# Antibody variants against a histidine kinase

Target, histidine kinase: MPQHDATMAFSRPGGEASGRSRSRSRLLDLEHLSRQTMGDRALEQEVLAMFSHHIGAIRDGIAGADEAERRRLAHTLKGSARSVGAFALADCAQRIEVDPFDRASLSRLAALIGEVRDFIAAISR

Starting Fv, with heavy and light chains each numbered sequentially: VH: QITLKESGPTLVKPTQTLTLTCTFSGFPLDEFDLRISWIRQPPGKALEWLASIWITGLKLYNPSLKSRLTVTKDTSKNQVVLTMTNMDPVDTATYYCARLLWEDFDYWGQGTLVTVSS VL: DIQMTQSPSSLSTSVGDRVTITCRASQDIDIDLAWYQQKPGKAPKLLIYDASNLASGVASRFSGSGSGTDFTFTISSLQPEDVATYFCQQYRDNPYTFGQGTKLEIK

This is the structural model for those sequences.
Amino acid sequence: MPQHDATMAFSRPGGEASGRSRSRSRLLDLEHLSRQTMGDRALEQEVLAMFSHHIGAIRDGIAGADEAERRRLAHTLKGSARSVGAFALADCAQRIEVDPFDRASLSRLAALIGEVRDFIAAISR
Amino acid sequence: QITLKESGPTLVKPTQTLTLTCTFSGFPLDEFDLRISWIRQPPGKALEWLASIWITGLKLYNPSLKSRLTVTKDTSKNQVVLTMTNMDPVDTATYYCARLLWEDFDYWGQGTLVTVSS
Amino acid sequence: DIQMTQSPSSLSTSVGDRVTITCRASQDIDIDLAWYQQKPGKAPKLLIYDASNLASGVASRFSGSGSGTDFTFTISSLQPEDVATYFCQQYRDNPYTFGQGTKLEIK
Repeated sequence: MPQHDATMAFSRPGGEASGRSRSRSRLLDLEHLSRQTMGDRALEQEVLAMFSHHIGAIRDGIAGADEAERRRLAHTLKGSARSVGAFALADCAQRIEVDPFDRASLSRLAALIGEVRDFIAAISR
Repeated sequence: QITLKESGPTLVKPTQTLTLTCTFSGFPLDEFDLRISWIRQPPGKALEWLASIWITGLKLYNPSLKSRLTVTKDTSKNQVVLTMTNMDPVDTATYYCARLLWEDFDYWGQGTLVTVSS
Repeated sequence: DIQMTQSPSSLSTSVGDRVTITCRASQDIDIDLAWYQQKPGKAPKLLIYDASNLASGVASRFSGSGSGTDFTFTISSLQPEDVATYFCQQYRDNPYTFGQGTKLEIK
């Protein structure tokens, strides 16, 4: 199977994992990111810079994409957002992966991406 | 078609430096959170993650081995290189390179057995 | 480091039987767990990610469940081609760590 993978097969049983749905850091769970980077602050900064650029590109491209490309972009965003701790953004991406024509979710995605990028810029200096 | 292949020596002597090359193809080089990783498996034992390198050049190492490991990439050749210094017989293992997309290893090379003995 | 402990270490059963393998994490890993199949002389193959999601192209007889520290992998009806070693992997914290494996054989 190509880079895709698993999201076509099914939903997660039992809903959101406790850490993701109950995070007090709604935009970005920095404690999660620290675990993924083993506390390397320089690495954290570089990962967040790459993520900020990545999600900006998705925001710019997803609205004009066809159904298949929207699903692909949403899938990619869900995975990358989870890996850095942006769980609200990942949840929004999940909704678009399920229904790429849901205009409310697309609008919310654009807003969330903006908020996450602004947050990253604020904490980077 | 996604492929990864390990190459390098199959026998090294204690104290020597091991250099292994992973040659890969068939996936987009600009995906965020795409990593090429090195994992080893000593005979009869659990897999052990060694290092990862993002396609952009950022690196992460297993802390227990960090002083002995260097990972680099050469994007012009679609290669990632692992260097491990001061080899010891306990380092005898099959060494794999694998694609880490998100948080799991979805494509693996076939592996190369490296024996460390005098 | 998060230690992953599998049970049993080996298992011998008959074609058509239900197989259950467990994996326990030394601390809460949420659902950040994958299951792999490794046939002799071959590289591992991803079967399950996020504790319960079937990877693309994987037969539906394979399934996974659990969260937190206790996870279960199930083969609903064992087939001859399922002879392999199965292991879990956590990706909650680096270094990512693996279970020691469960060797599955047919009687």

All structures and effects described here are computed predictions, and none rests on a binding measurement.

## The light-chain loops and CDR-H3

Light S52F/Y96N ranks about level with the starting design, which remains the working design. Light S52 rests against target P13 and light Y96 hydrogen-bonds to target Q36, whereas neither replacement holds a steady contact in the shifted pose. Both interactions appear dispensable here.

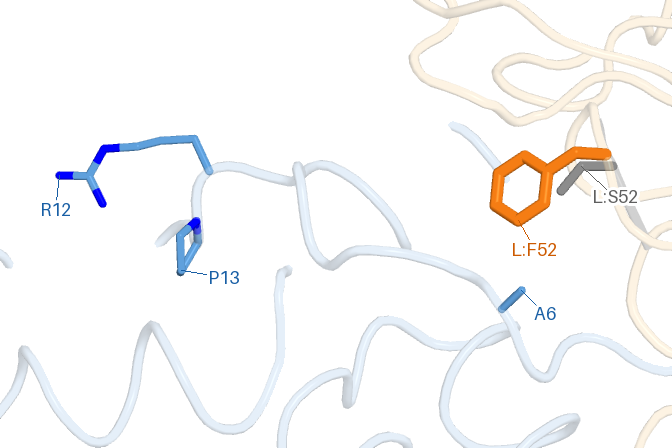
Light S52F with target A6, R12 and P13, showing the old side chain in gray, the new one in orange and target residues in blue. Dashes in these pictures mark polar contacts in a single prediction; the description keeps to bonds found in a majority of the models.

With heavy E103Q, predicted affinity is much higher, and this variant becomes the working design. The glutamate only grazes target H32, Q36, R82 and S83, while the glutamine settles against S83 as the pose shifts. A neutral amide is probably easier to bury here than a carboxylate lacking a firm partner.

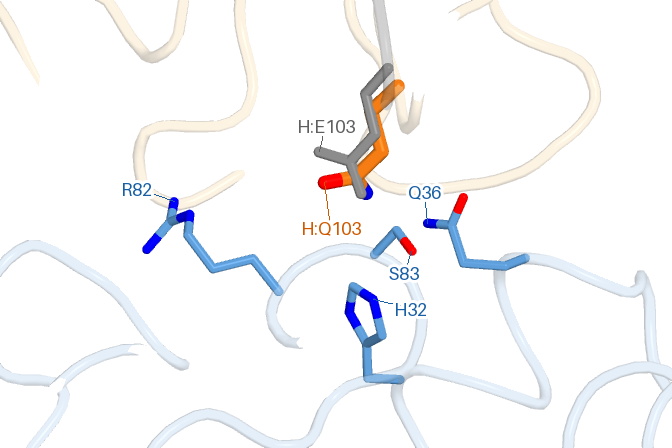
Heavy E103Q among target H32, Q36, R82 and S83.

Light D30N/Y91E is predicted to bind much more weakly and is set aside. Light N30 loses the aspartate's salt bridge to target R20, and light E91 loses the backbone hydrogen bond to target Q36. Heavy Q103 also leaves target S83. Either change could be responsible.

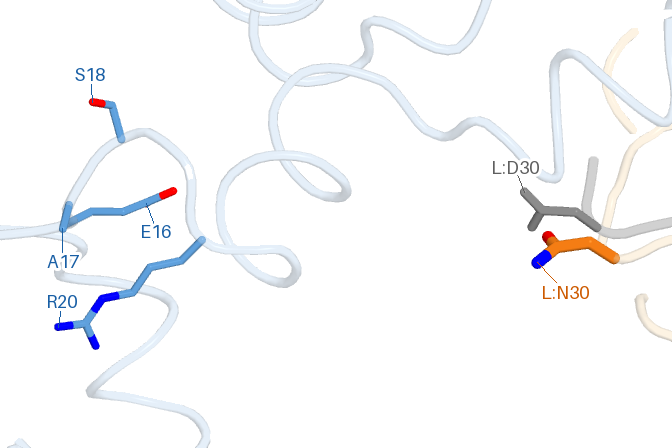
Light D30N near target A17 and R20.

## CDR-H2 and its surroundings

Heavy L60F ranks far worse than the working design. The leucine lies against target M38, but the phenylalanine meets target L43 instead. The pose shifts, and despite new contacts elsewhere, heavy F32 loses target V47, S80 and V84. The ring may be too bulky to fit without unseating that hydrophobic cluster.

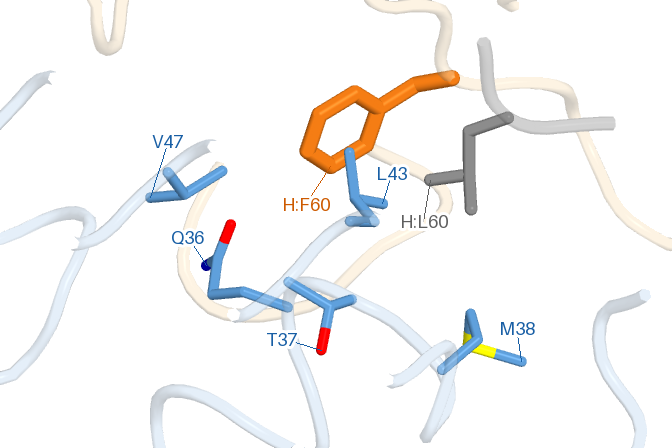
Heavy L60F with target M38, L43 and V47.

Heavy Y61N leaves predicted affinity essentially unchanged and is not kept. Both residues merely brush target M38, suggesting that this side chain contributes little to the interface.

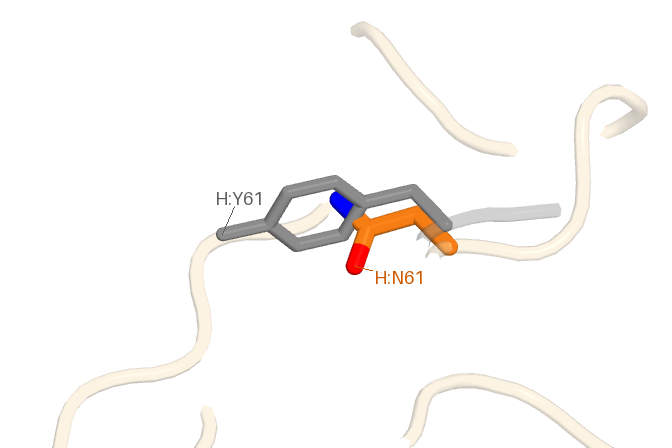
Heavy Y61N, with no target residue near enough to be drawn.

Heavy L58R ranks alongside the working design and is not adopted. The leucine contacts target L43 and E46; the arginine keeps L43, reaches A42 and forms a salt bridge with E46. Meanwhile, target R35 loses its salt bridge to light D93 and its backbone hydrogen bond to light N94, which may cancel the gain.

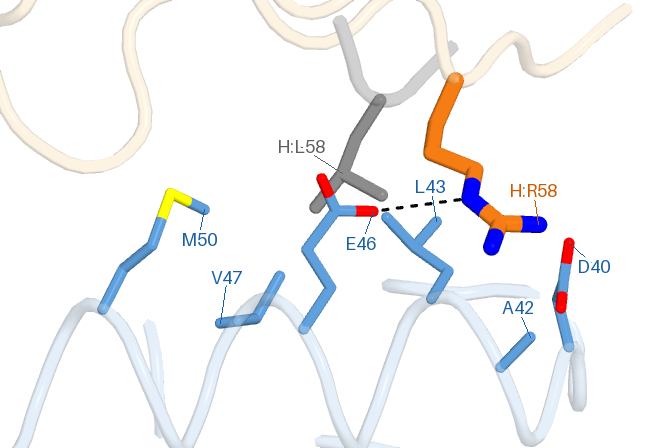
Heavy L58R beside target A42, L43 and E46.

Heavy T56F/light N94E is a much poorer predicted binder and takes a different pose. Heavy F56 adds target V47 to the threonine's contact with M50. Light E94, however, has no stable contact, whereas the asparagine hydrogen-bonds to the target backbone at R35 and Q36 and lies against M38. Either the added bulk or the new charge could displace the antibody.

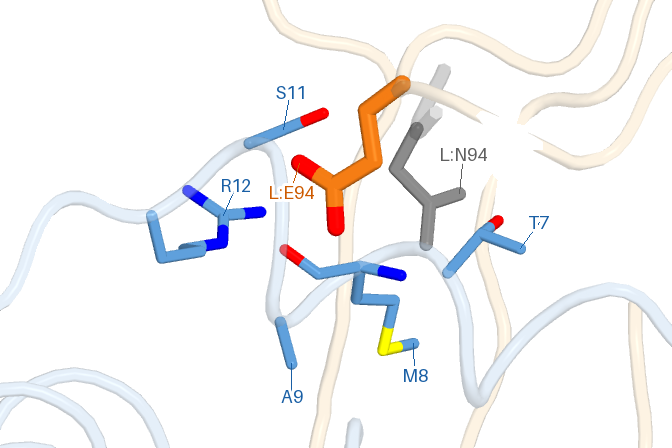
Light N94E near target T7, M8, A9, S11 and R12, with the old binder laid onto the new pose.

For heavy L58Y, predicted affinity is lower. The tyrosine retains the leucine's contacts with target L43 and E46 and adds A42, but light N94 loses its backbone bond to target R35. Arginine here loses that bond too; tyrosine may fare worse because it offers no salt bridge in return.

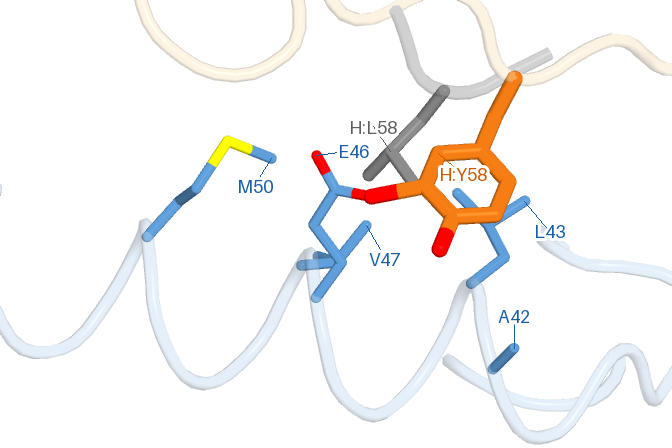
Heavy L58Y beside target A42, L43 and E46.

## CDR-H3, CDR-H1 and the light-chain contacts

Heavy W102G is predicted to bind more weakly. The tryptophan covers target H75, T76, G79 and S80, a helical surface that glycine scarcely reaches. Target G79, having no side chain, probably leaves room for a broad ring, and a new salt bridge from heavy E31 to target R72 does not make up the loss.

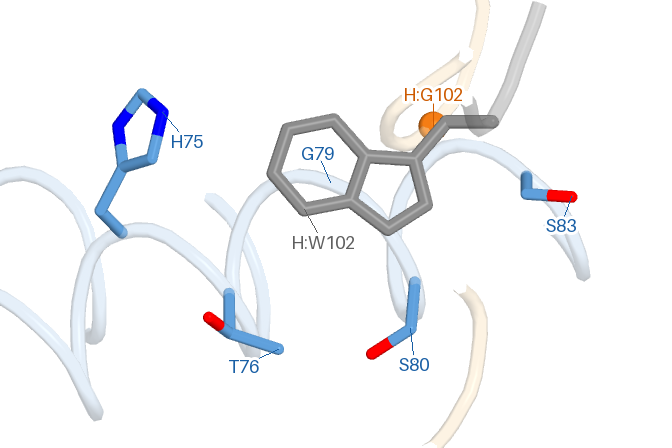
Heavy W102G over target H75, T76, G79 and S80.

Heavy F32I/light D30P ranks far worse, and no reliable pose emerges. In the working design, heavy F32 nestles among target V47, M50, F51, H54, S80 and V84, and light D30 pairs with target R20. Isoleucine may underfill the pocket, while proline removes a charge and constrains its loop; the effects cannot be separated.

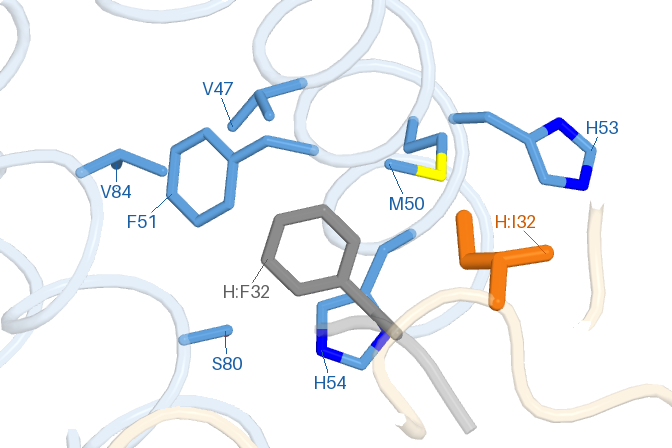
Heavy F32I with target V47, M50, F51, H54, S80 and V84.

Heavy D33Q is a comparable predicted binder and is not carried forward. The glutamine preserves the hydrogen bond to target S83 and adds contact with S80, although heavy F32 loses target V47 and V84. A negative charge seems unnecessary at this position.

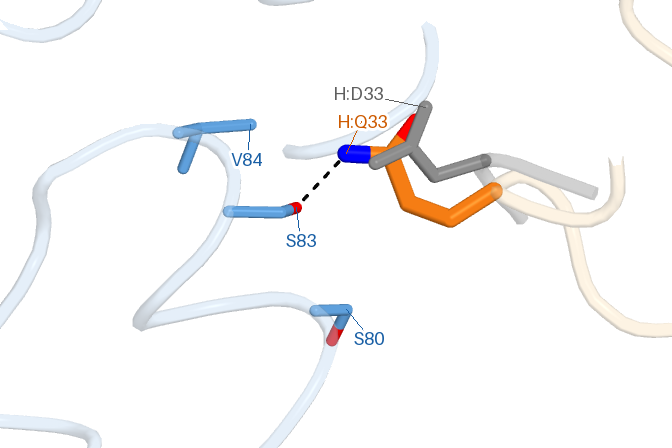
Heavy D33Q near target S80, S83 and V84.

Heavy D104T is predicted to bind more tightly and joins heavy E103Q in the working design. The aspartate has no persistent target contact, and the threonine only skims target R12, so direct contacts do not explain the gain. The effect may be indirect: the pose shifts, heavy L58 meets target M50, and heavy Q103 trades target S83 for a hydrogen bond to Q36.

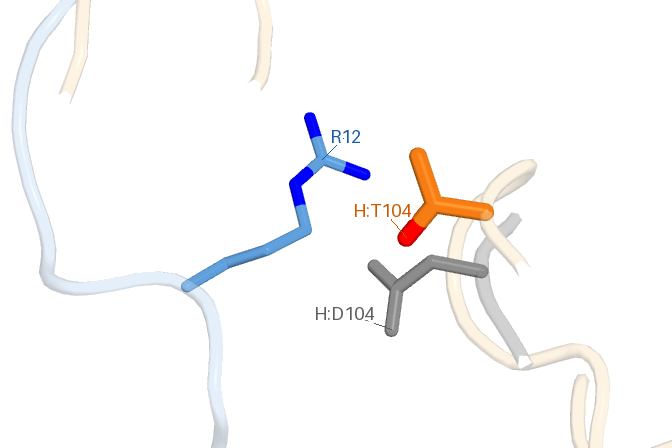
Heavy D104T with target R12.

With heavy E31W/light N94W, predicted affinity is much lower. Heavy W31 gives up the glutamate's hydrogen bond and close contact with target T76. Light W94 still engages target Q36 and M38 but lacks the backbone bond to R35, which also loses its salt bridge to light D93. One or both large rings may fit poorly, consistent with the shifted pose.

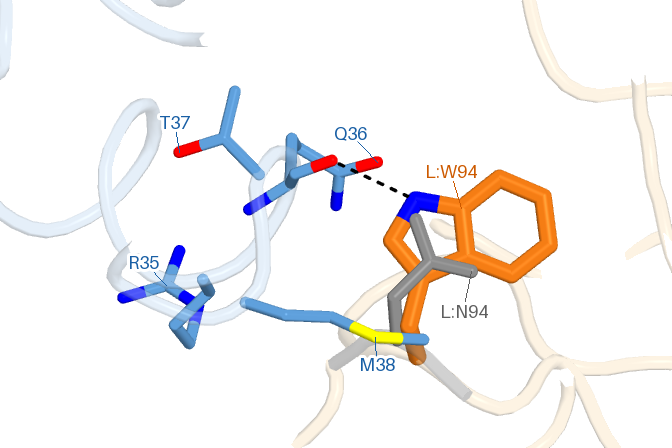
Light N94W along target R35, Q36, T37 and M38.

Light S56A makes no appreciable difference to the ranking, so the serine stays. It touches target M1 from CDR-L2, and the alanine makes no lasting contact. This interaction with the tip of the target chain appears to matter little.

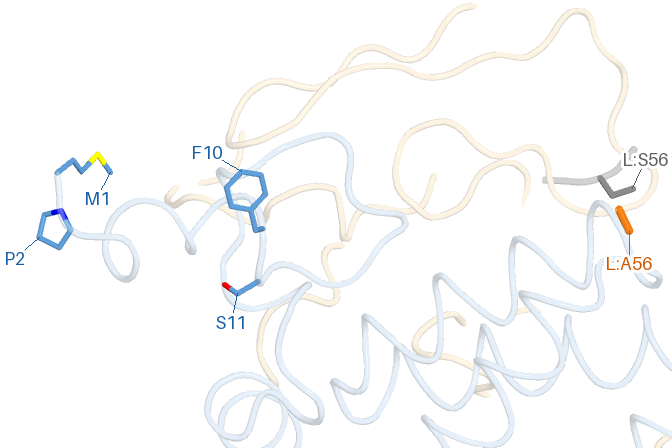
Light S56A near target M1, P2, F10 and S11.

## CDR-H3, CDR-L3 and CDR-H2

Heavy Q103R/light D93S is a better predicted binder, and both changes enter the working design. Heavy R103 exchanges the glutamine's hydrogen bond to target Q36 for contact with S83, close to the positively charged R82. Light S93 stays against target R35 without the aspartate's salt bridge. Charge pairing therefore does not explain the gain. The shifted pose and a new backbone hydrogen bond between light R92 and target R35 may help, but neither change can be credited alone.

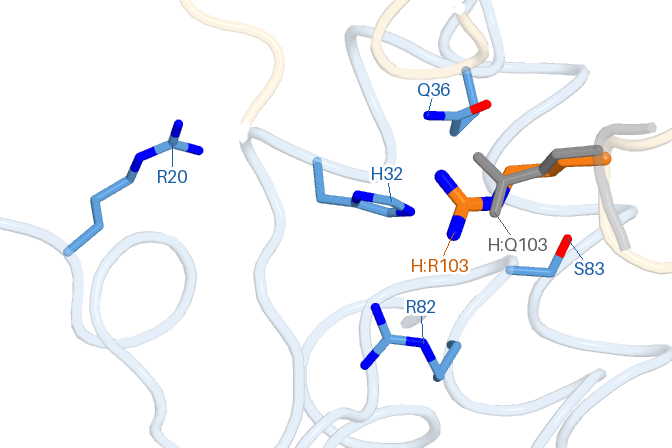
Heavy Q103R among target H32, Q36, R82 and S83.

Heavy R103Y is predicted to bind far more weakly. The tyrosine keeps target S83, adds H32 and Q36, and hydrogen-bonds to H32 and the R82 backbone, so its own contacts do not account for the result. Heavy D33 does lose its hydrogen bond to target S83, hinting that the rigid ring disturbs this polar site.

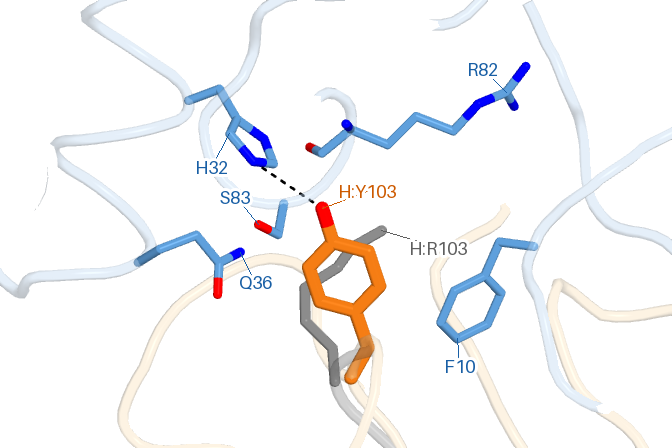
Heavy R103Y among target H32, Q36, R82 and S83, with the old binder laid onto the new pose.

Heavy W54V ranks far worse and cannot be placed on the target with confidence. The tryptophan spans target L43, V47 and M50 on successive helical turns. Valine is also hydrophobic but is probably too small to cover this strip.

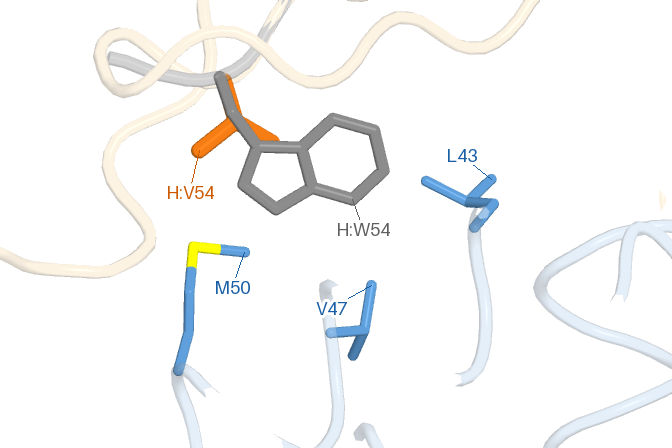
Heavy W54V beside target L43, V47 and M50, with the variant laid onto the earlier design's pose.

## The whole interface

The best design carries heavy E103R/D104T and light D93S relative to the start. It ranks far better than the starting design, and its interface is predicted with confidence.

Final sequence: VH: QITLKESGPTLVKPTQTLTLTCTFSGFPLDEFDLRISWIRQPPGKALEWLASIWITGLKLYNPSLKSRLTVTKDTSKNQVVLTMTNMDPVDTATYYCARLLWRTFDYWGQGTLVTVSS VL: DIQMTQSPSSLSTSVGDRVTITCRASQDIDIDLAWYQQKPGKAPKLLIYDASNLASGVASRFSGSGSGTDFTFTISSLQPEDVATYFCQQYRSNPYTFGQGTKLEIK

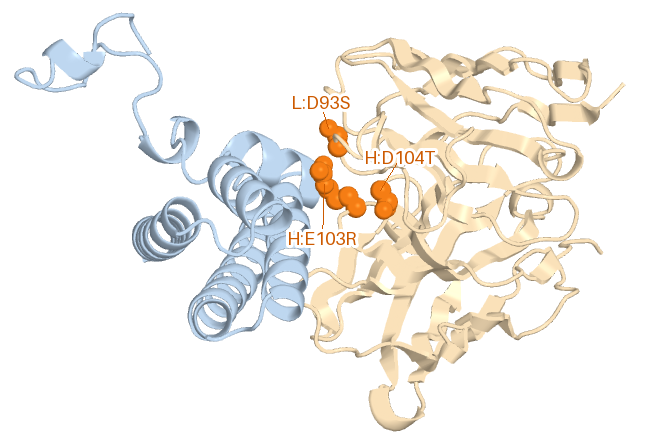
The final complex, with the target in pale blue, the binder in pale orange and side chains that differ from the start as orange spheres.

The predictions favor large aromatic side chains against the target's helices: heavy W54 across L43, V47 and M50, heavy W102 over G79, and heavy F32 in the pocket around F51 and V84. Single changes support both tryptophans, while the case for heavy F32 rests on its contacts and a paired change. Nearby, leucine is preferred to phenylalanine at heavy 60, and leucine or arginine to tyrosine at heavy 58.

On the polar side, the predictions favor a flexible, non-acidic residue at heavy 103 near target S83, either glutamine or, alongside light S93, arginine. Threonine outranks aspartate at heavy 104, and either aspartate or glutamine at heavy 33 supplies the hydrogen bond to target S83. Light N94 appears worth keeping for its bonds to the target backbone at R35 and Q36, although it is varied only in pairs.

The predictions argue against shrinking the aromatic anchors, placing acids at heavy 103 and 104, or introducing rings at heavy 58, 60 or 103, even where a ring adds contacts.